The target was a copper resistance protein from Mesorhizobium tamadayense, or possibly one domain of it. Its binding site was a glutamate-rich surface formed mostly by loops, and the binder was a 119-residue nanobody (VHH). Residues are numbered sequentially along each chain, not by an antibody scheme.

Target sequence: MRVDLSTEQVKAGDVTFNVTNTSRTLAHEFVVVRSDKPIGALHYNEHEKEVEESALEVVNEIEDIEPGKSGTLTVKLEPGSYILLCNKAGHFKLGMVNHIAVTN

Starting binder sequence: QVQLQESGGGLVQAGGSLRLSCAASGITFSDYFNAWYRQTPGKQRERIAIILKAGRKKYVDSVKGRFTISRDDAKNTMYLQMNSLIPEDTAVYYCNLLLTRYGLKDEFWGRGTQVTVSS

Modelled complex:
Amino acid sequence: MRVDLSTEQVKAGDVTFNVTNTSRTLAHEFVVVRSDKPIGALHYNEHEKEVEESALEVVNEIEDIEPGKSGTLTVKLEPGSYILLCNKAGHFKLGMVNHIAVTN
Amino acid sequence: QVQLQESGGGLVQAGGSLRLSCAASGITFSDYFNAWYRQTPGKQRERIAIILKAGRKKYVDSVKGRFTISRDDAKNTMYLQMNSLIPEDTAVYYCNLLLTRYGLKDEFWGRGTQVTVSS
Repeated sequence: MRVDLSTEQVKAGDVTFNVTNTSRTLAHEFVVVRSDKPIGALHYNEHEKEVEESALEVVNEIEDIEPGKSGTLTVKLEPGSYILLCNKAGHFKLGMVNHIAVTN
Repeated sequence: QVQLQESGGGLVQAGGSLRLSCAASGITFSDYFNAWYRQTPGKQRERIAIILKAGRKKYVDSVKGRFTISRDDAKNTMYLQMNSLIPEDTAVYYCNLLLTRYGLKDEFWGRGTQVTVSS
């Protein structure tokens, strides 16, 4: 399980994410977080099996992308480091997380 | 000046219901994570319900199915509907607003309201 990106960086401004769920059975979500922390440093709720979103700078998200469907998210991003993750139970620990850089 | 004010607490018999309100001035609830906490003497404050930024609601297991968090953006007020109350729900209840932006944490707490559930 992973988040695959077409690029490792984008320019600051209005960024549109076109997100396709290629799973045949699992719904996913797409959460945009402003953070330069390592993946392992994010606060993880072991009981709920998810990252604690209230401890993060959450920019925006697509809450549900059904199996085989796509979602679109346009957000204004300042320059910096960002983490893109799925917070469905267990998915973050199974590798549904990646980084993207936002540059001038 | 930001001020949060809880109301709706009190004494209720087991099996009863209460609705807590948290009204705010100087701040807009929809800009923040919105949560209810409770605290019993000698224990740490526990988050029991939260509205996440996209609107998803989460609850601790001890209140799932009995408590409902909600928000009325037109009234700038957050609520906690508490049904099927049990003596273990006796606590001071606090409303909480939290936002992190540009690495800065912006957090506000109400003064708390007492809920007492008698058997």

In the starting design, binder Arg47, Arg56 and Lys58 formed salt bridges with target glutamates, while Phe33 and CDR3 lay along the target loop from Glu53 to Val58. Each variant carried mutations in the binder and was compared with the incumbent, the best design up to that point. All structures and effects on binding were computed from models of the interface, not measured.

## Variant 1: F33Y and L52P

Binder Phe33 in CDR1 rested against target Glu53, Ser54 and Val58, and binder Leu52 in CDR2 only grazed Glu53. Compared with the incumbent, the binder carrying F33Y and L52P showed a loss of predicted affinity. It could not be placed reliably on the target. The added hydroxyl may have crowded the ring's site, or proline may have distorted CDR2.

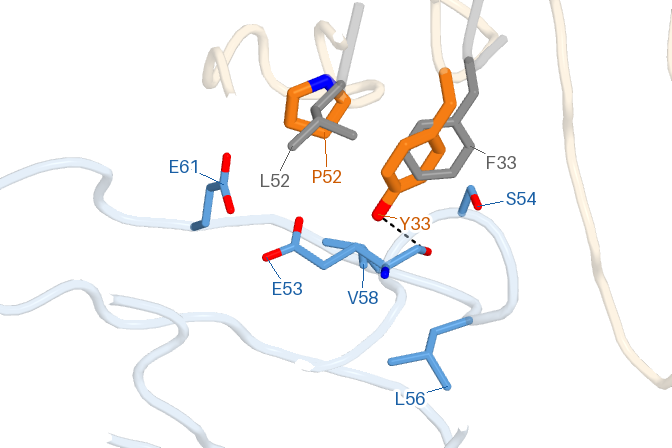
F33Y and L52P near target Glu53, Ser54 and Val58, with old side chains in gray, new ones in orange and target residues in blue. In every panel, a dashed line is a polar contact in that particular model; the text follows the consensus of the predictions, so the two can differ.

## Variant 2: A54T

Binder Ala54 in CDR2 lay against target Glu61, a strand residue. The A54T variant was predicted to bind less strongly than the incumbent. Its docking was uncertain, so no new contacts could be assigned. The branched side chain may have been hard to accommodate in this particular background.

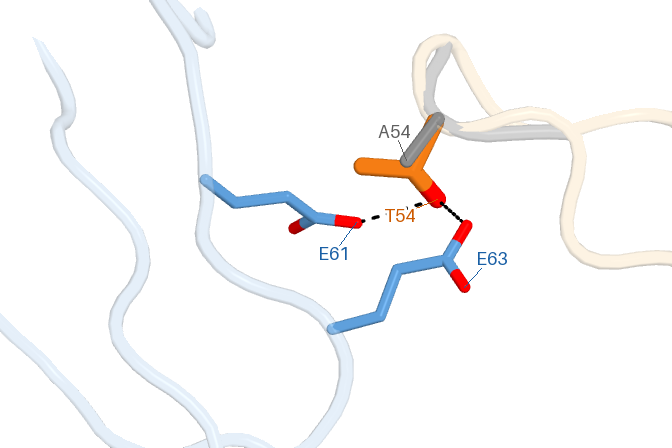
A54T beside target Glu61 and Glu63.

## Variant 3: F33T

F33T replaced the binder's aromatic ring, which covered target Glu53, Ser54 and Val58, with a small polar side chain. The mutation destabilized the modelled complex, and no dependable binding geometry emerged. Threonine probably could not cover the same stretch of loop.

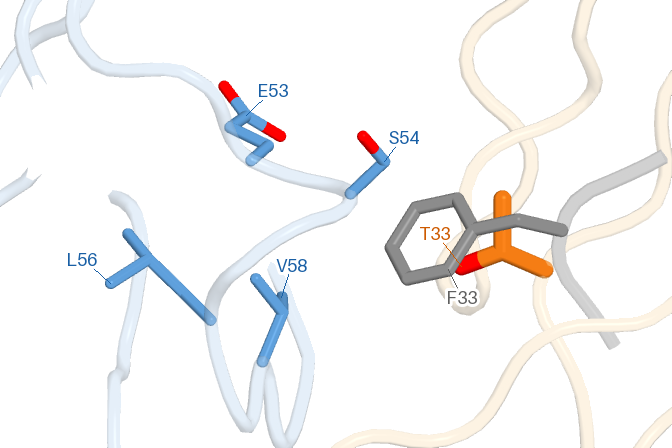
F33T near target Glu53, Ser54, Leu56 and Val58.

## Variant 4: A54N and Y102R

Binder Ala54 touched target Glu61, while binder Tyr102 in CDR3 leaned on Glu78 and made a backbone hydrogen bond to Glu57. In predicted binding, A54N with Y102R was a step backward from the incumbent. The binder's position was unresolved. Loss of the ring, or a new positive charge near target Arg34, may have contributed, but neither could be separated from A54N.

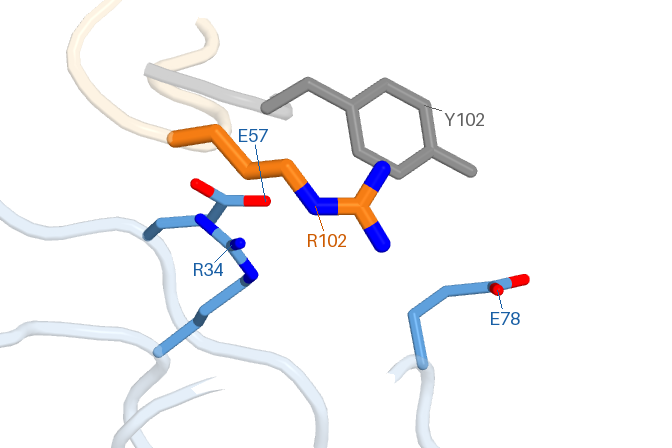
Y102R with target Arg34, Glu57 and Glu78, the variant being superimposed on the earlier design's pose.

## Variant 5: I50L and T100I

Binder Ile50 in CDR2 brushed target Ser54, and binder Thr100 in CDR3 sat against Glu57. Together, I50L and T100I were predicted to enhance affinity, and the variant became the incumbent. Binder Ile100 now reached target Ala55 and Leu56 as well as Glu57. Leu50 made only a glancing contact with target Glu52, and binder Leu52 settled onto Glu53. Broader nonpolar packing at position 100 was a plausible cause, although the mutations were made together.

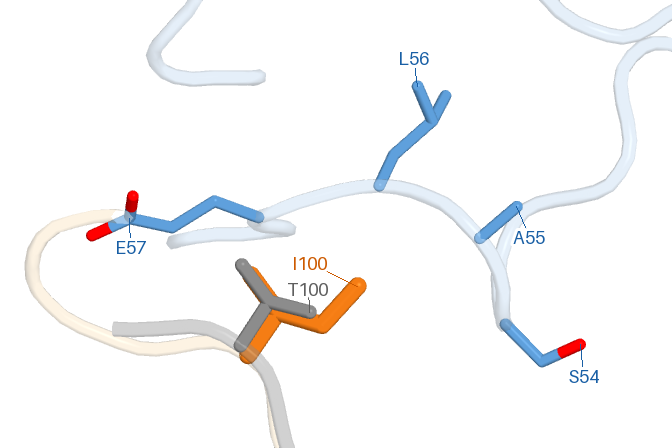
T100I beside target Ser54, Ala55, Leu56 and Glu57.

## Variant 6: I100E and Y102I

Binder Ile100 covered target Ala55, Leu56 and Glu57, and binder Tyr102 engaged Glu57 and Glu78. Relative to the incumbent, the binder carrying I100E and Y102I showed a large loss of predicted affinity. No trustworthy complex was obtained. Glutamate would bring a negative charge to a partly nonpolar patch beside target Glu57, though removal of the tyrosine ring may also have mattered.

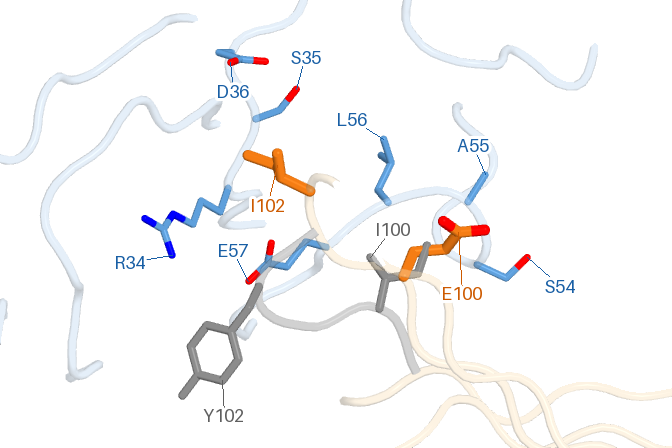
I100E and Y102I near target Arg34 and the loop from Ser54 to Glu57.

## Variant 7: L52F and K58M

In CDR2, binder Leu52 rested on target Glu53, and binder Lys58 formed salt bridges with Glu48 and Glu50. The variant with L52F and K58M was predicted to bind far less strongly than the incumbent. Its orientation on the target was uncertain. Methionine has roughly the reach of lysine but no charge, so the salt bridges could not have survived, and phenylalanine offered nothing to the surrounding carboxylates.

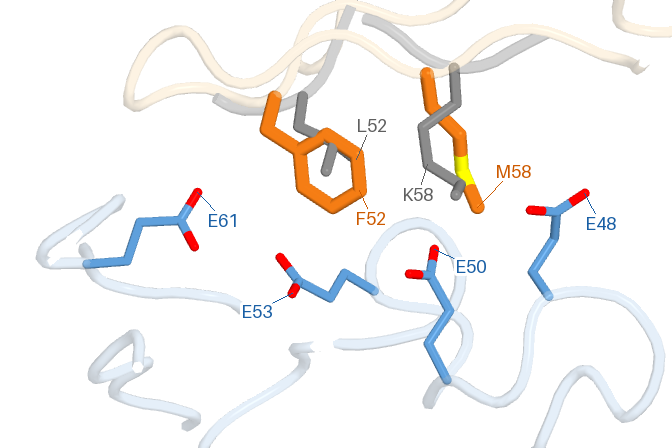
K58M and L52F near target Glu48, Glu50, Glu53 and Glu61.

## Variant 8: L52Y and K58N

L52Y and K58N put polar, uncharged residues in place of binder Leu52, which touched target Glu53, and Lys58, which paired with Glu48 and Glu50. The pair destabilized the predicted complex, again leaving no reliable placement. Hydrogen-bonding groups apparently did not replace the lysine's charge, although the bulk of tyrosine could also have been responsible.

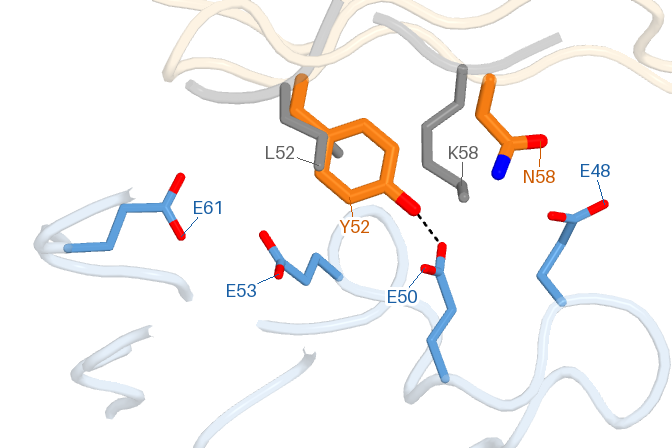
K58N and L52Y near target Glu48, Glu50, Glu53 and Glu61.

## Variant 9: L52K

Binder Leu52 offered only a nonpolar contact to target Glu53. In computed binding, L52K was an improvement over the incumbent and was carried forward. Lys52 kept the packing against target Glu53 and added salt bridges to Glu50 and Glu53, while binder Arg56 came near the like-charged target Lys88. This single mutation suggested that the acidic cluster favored a flexible, positively charged side chain.

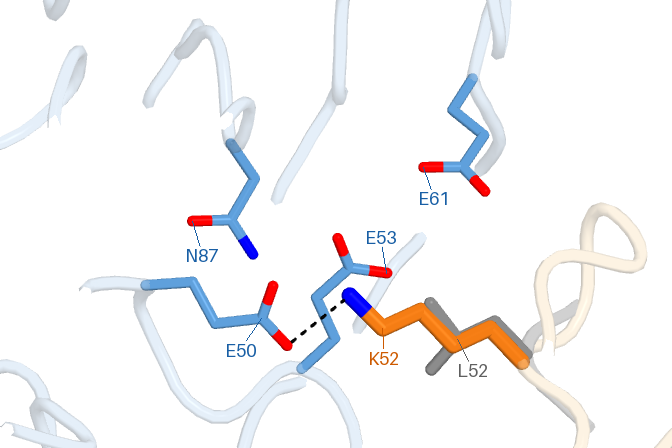
L52K among target Glu50, Glu53, Glu61 and Asn87.

## Variant 10: R101I

Binder Arg101 in CDR3 made only marginal contact with target Glu57. R101I was predicted to be affinity-neutral, and the incumbent was retained. Isoleucine was equally peripheral to Glu57. The arginine had formed no salt bridge, which probably explained why its charge was dispensable.

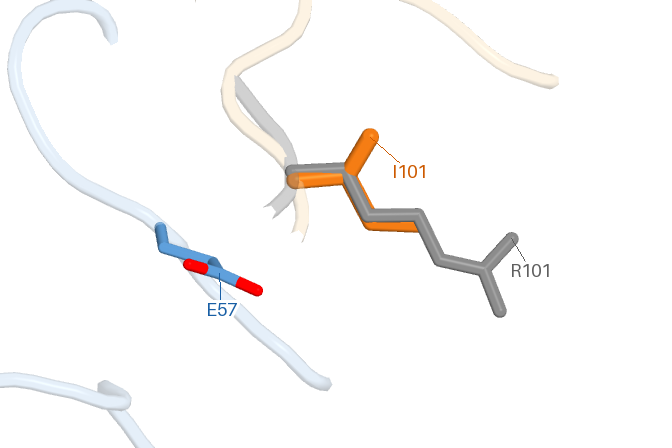
R101I near target Glu57.

## Variant 11: K53P and A54S

In CDR2, binder Lys53 donated a hydrogen bond to the backbone of target Val58, and binder Ala54 by now touched both Glu61 and Glu63. Against the incumbent, the binder carrying K53P and A54S showed a steep drop in predicted affinity. The model did not settle on a credible arrangement. Proline could not keep the hydrogen bond, but whether that loss, the serine or their combination was responsible remained unclear.

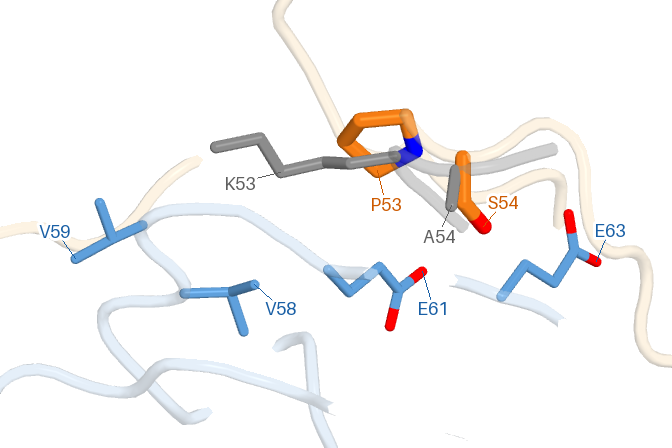
A54S and K53P with target Val58, Val59, Glu61 and Glu63, the variant being superimposed on the earlier design's pose.

## Variant 12: I100T

I100T restored the starting residue at binder position 100, where isoleucine lay across target Ala55, Leu56 and Glu57. This variant was predicted to bind much more weakly than the incumbent and could not be docked with confidence. The reversion isolated the contribution of Ile100 in this background, probably its larger nonpolar surface, which the earlier glutamate had also lacked.

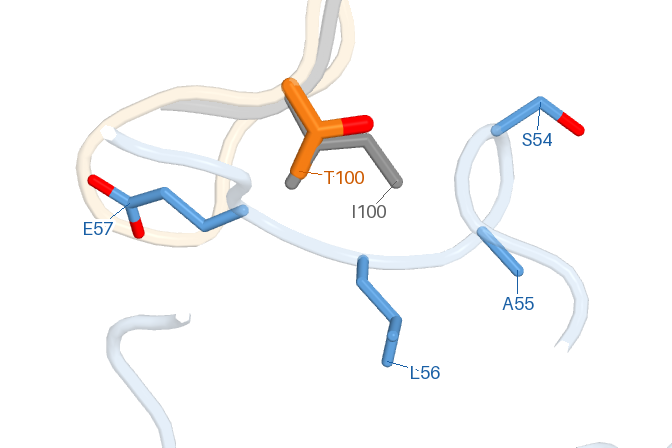
I100T beside target Ser54, Ala55, Leu56 and Glu57.

## Variant 13: A54T and L98V

Binder Ala54 contacted target Glu61 and Glu63, and binder Leu98 in CDR3 sat on Ser54. A54T with L98V stabilized the predicted complex, and the variant became the incumbent. Thr54 kept both packing partners and added a hydrogen bond to target Glu63, while Val98 drew back from Ser54. Binder Lys52 gained salt bridges to target Glu61 and Glu63, giving up its bridge to Glu50 and its packing on Glu53. Binder Phe33 lost contact with Val58.

A54T alone had lowered predicted binding in the starting design. Its effect therefore seemed to depend on context, perhaps on L98V or on the mutations accepted in between.

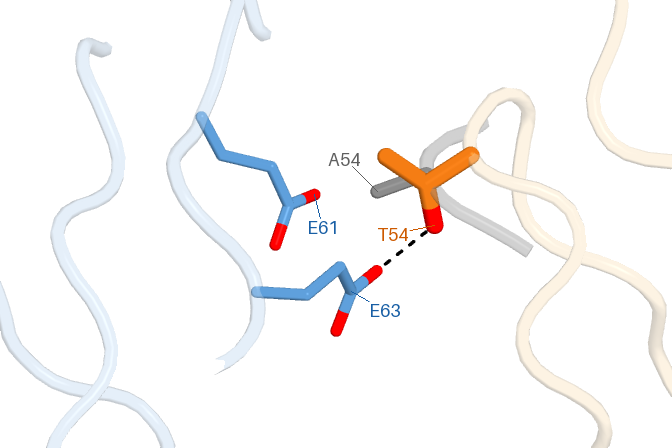
A54T beside target Glu61 and Glu63.

## Variant 14: K52R and Y102H

Binder Lys52 formed salt bridges with target Glu29, Glu53, Glu61 and Glu63, and binder Tyr102 held Glu57 through a backbone hydrogen bond. In modelled binding, K52R with Y102H fell behind the incumbent. Arg52 kept the bridges except that to Glu63, and His102 added hydrogen bonds to target Arg34 and Glu78.

Elsewhere, the hydrogen bond from binder Thr54 moved from Glu63 to Glu61, and binder Lys58 gained a bridge to Glu53. Binder Arg47 lost its hydrogen bond to target Ser54, and Ile100 lost contact with Leu56. The new polar contacts apparently did not offset these losses, which could not be traced to either mutation alone.

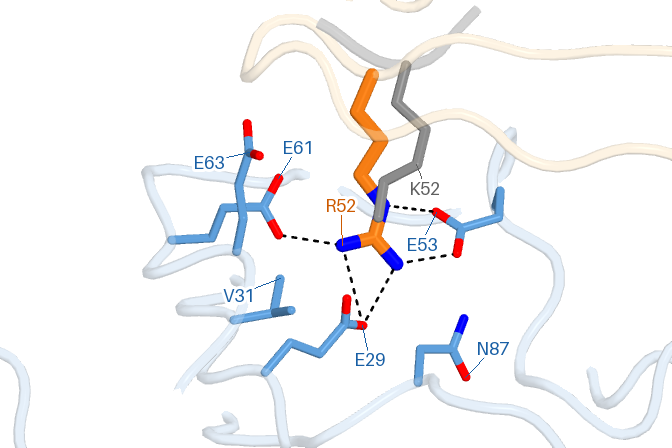
K52R among target Glu29, Glu53, Glu61 and Glu63.

## Variant 15: L99R

Binder Leu99 in CDR3 had no persistent contact with the target. L99R was computed to be affinity-enhancing and was carried forward. Arg99 made no lasting contact either, so direct interactions did not explain the gain. Long-range attraction to the acidic surface or an effect on CDR3 shape was possible.

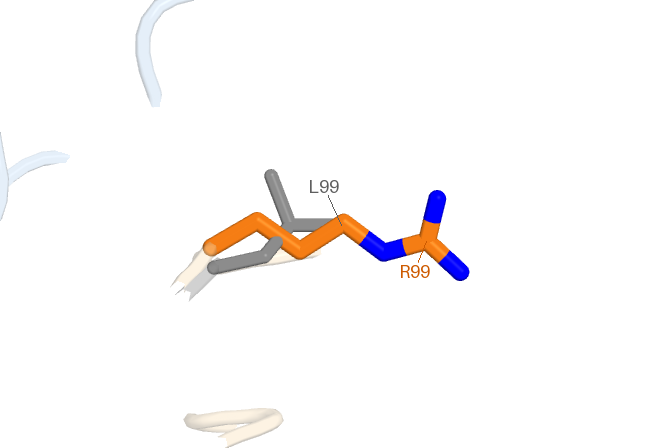
L99R, with no target residue close enough to be drawn.

## Variant 16: F29L and K53P

Binder Phe29 in CDR1 did not consistently touch the target, whereas binder Lys53 hydrogen-bonded to the backbone of target Val58. Compared with the incumbent, the binder carrying F29L and K53P showed a gain in predicted affinity and replaced it. Neither new residue engaged the target steadily, so the contacts left the gain unexplained. Proline may have stiffened CDR2 usefully in this background. The result also suggested that the lost hydrogen bond alone did not account for the earlier decline with K53P and A54S.

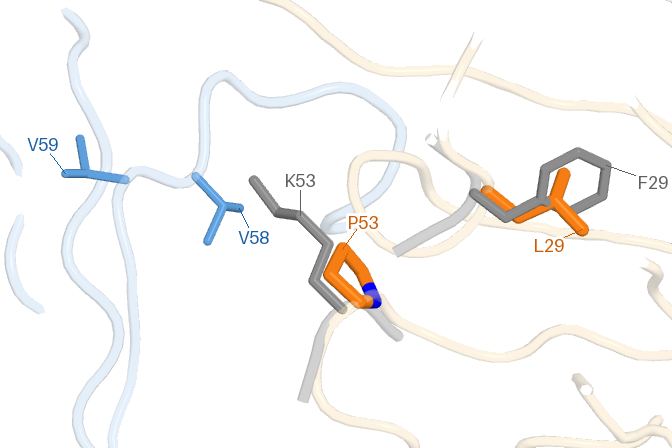
K53P and F29L, shown with target Val58 and Val59.

## Variant 17: K52Y and K58N

Binder Lys52 bridged target Glu29, Glu53, Glu61 and Glu63, and binder Lys58 packed and paired with Glu50. The variant with K52Y and K58N was predicted to bind far less strongly than the incumbent. Tyr52 hydrogen-bonded to target Glu50 and leaned on Glu53, while Asn58 touched and hydrogen-bonded to Glu48. Binder Arg56 traded target Glu63 for Glu50, Thr54 lost contact with Glu61, and binder Asp61 came to rest on His47. Neutral hydrogen bonds were probably a poor substitute for the salt bridges of the lysines.

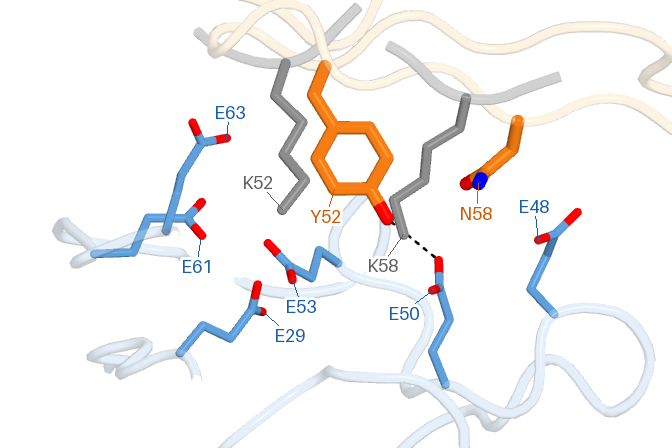
K52Y and K58N among target Glu29, Glu48, Glu50, Glu53, Glu61 and Glu63.

## The resulting design

The best design overall was variant 16, which carried F29L, I50L, L52K, K53P, A54T, L98V, L99R and T100I. It was predicted to bind far better than the starting design, and its interface was modelled with confidence.

Final binder sequence: QVQLQESGGGLVQAGGSLRLSCAASGITLSDYFNAWYRQTPGKQRERIALIKPTGRKKYVDSVKGRFTISRDDAKNTMYLQMNSLIPEDTAVYYCNLVRIRYGLKDEFWGRGTQVTVSS

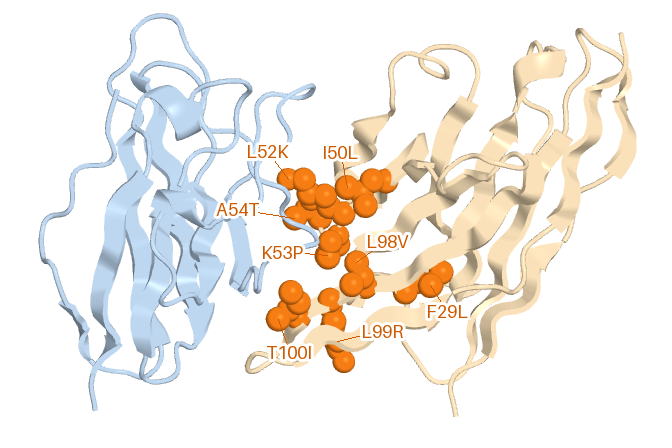
The whole final complex, with the target in pale blue, the binder in pale orange and side chains that differ from the start as orange spheres.

The predictions favored positive charge placed directly against the target's carboxylates. Lysine was preferred at binder position 52, amid target Glu29, Glu53, Glu61 and Glu63. It was supported by binder Lys58 against Glu50, Arg56 against Glu63 and Asp64, and framework Arg47 against Glu52, although the last two positions were never varied. Threonine at binder position 54 supplied packing and a hydrogen bond to target Glu63, but was favored only in a later background.

Along the target loop from Glu53 to Glu57, the predictions favored nonpolar cover from binder Phe33 and Ile100, with backbone hydrogen bonds from Tyr102 and Gly103 to Glu57. Binder position 101 tolerated loss of its charge, and the gains accompanying Leu29, Pro53 and Arg99 came without steady target contacts.

The models disfavored threonine at binder position 33 and polar or acidic residues at position 100. Every variant that removed Lys58, replaced Tyr102 or put an aromatic ring at position 52 also lost predicted affinity, though each carried a second mutation, so these changes are best avoided only provisionally.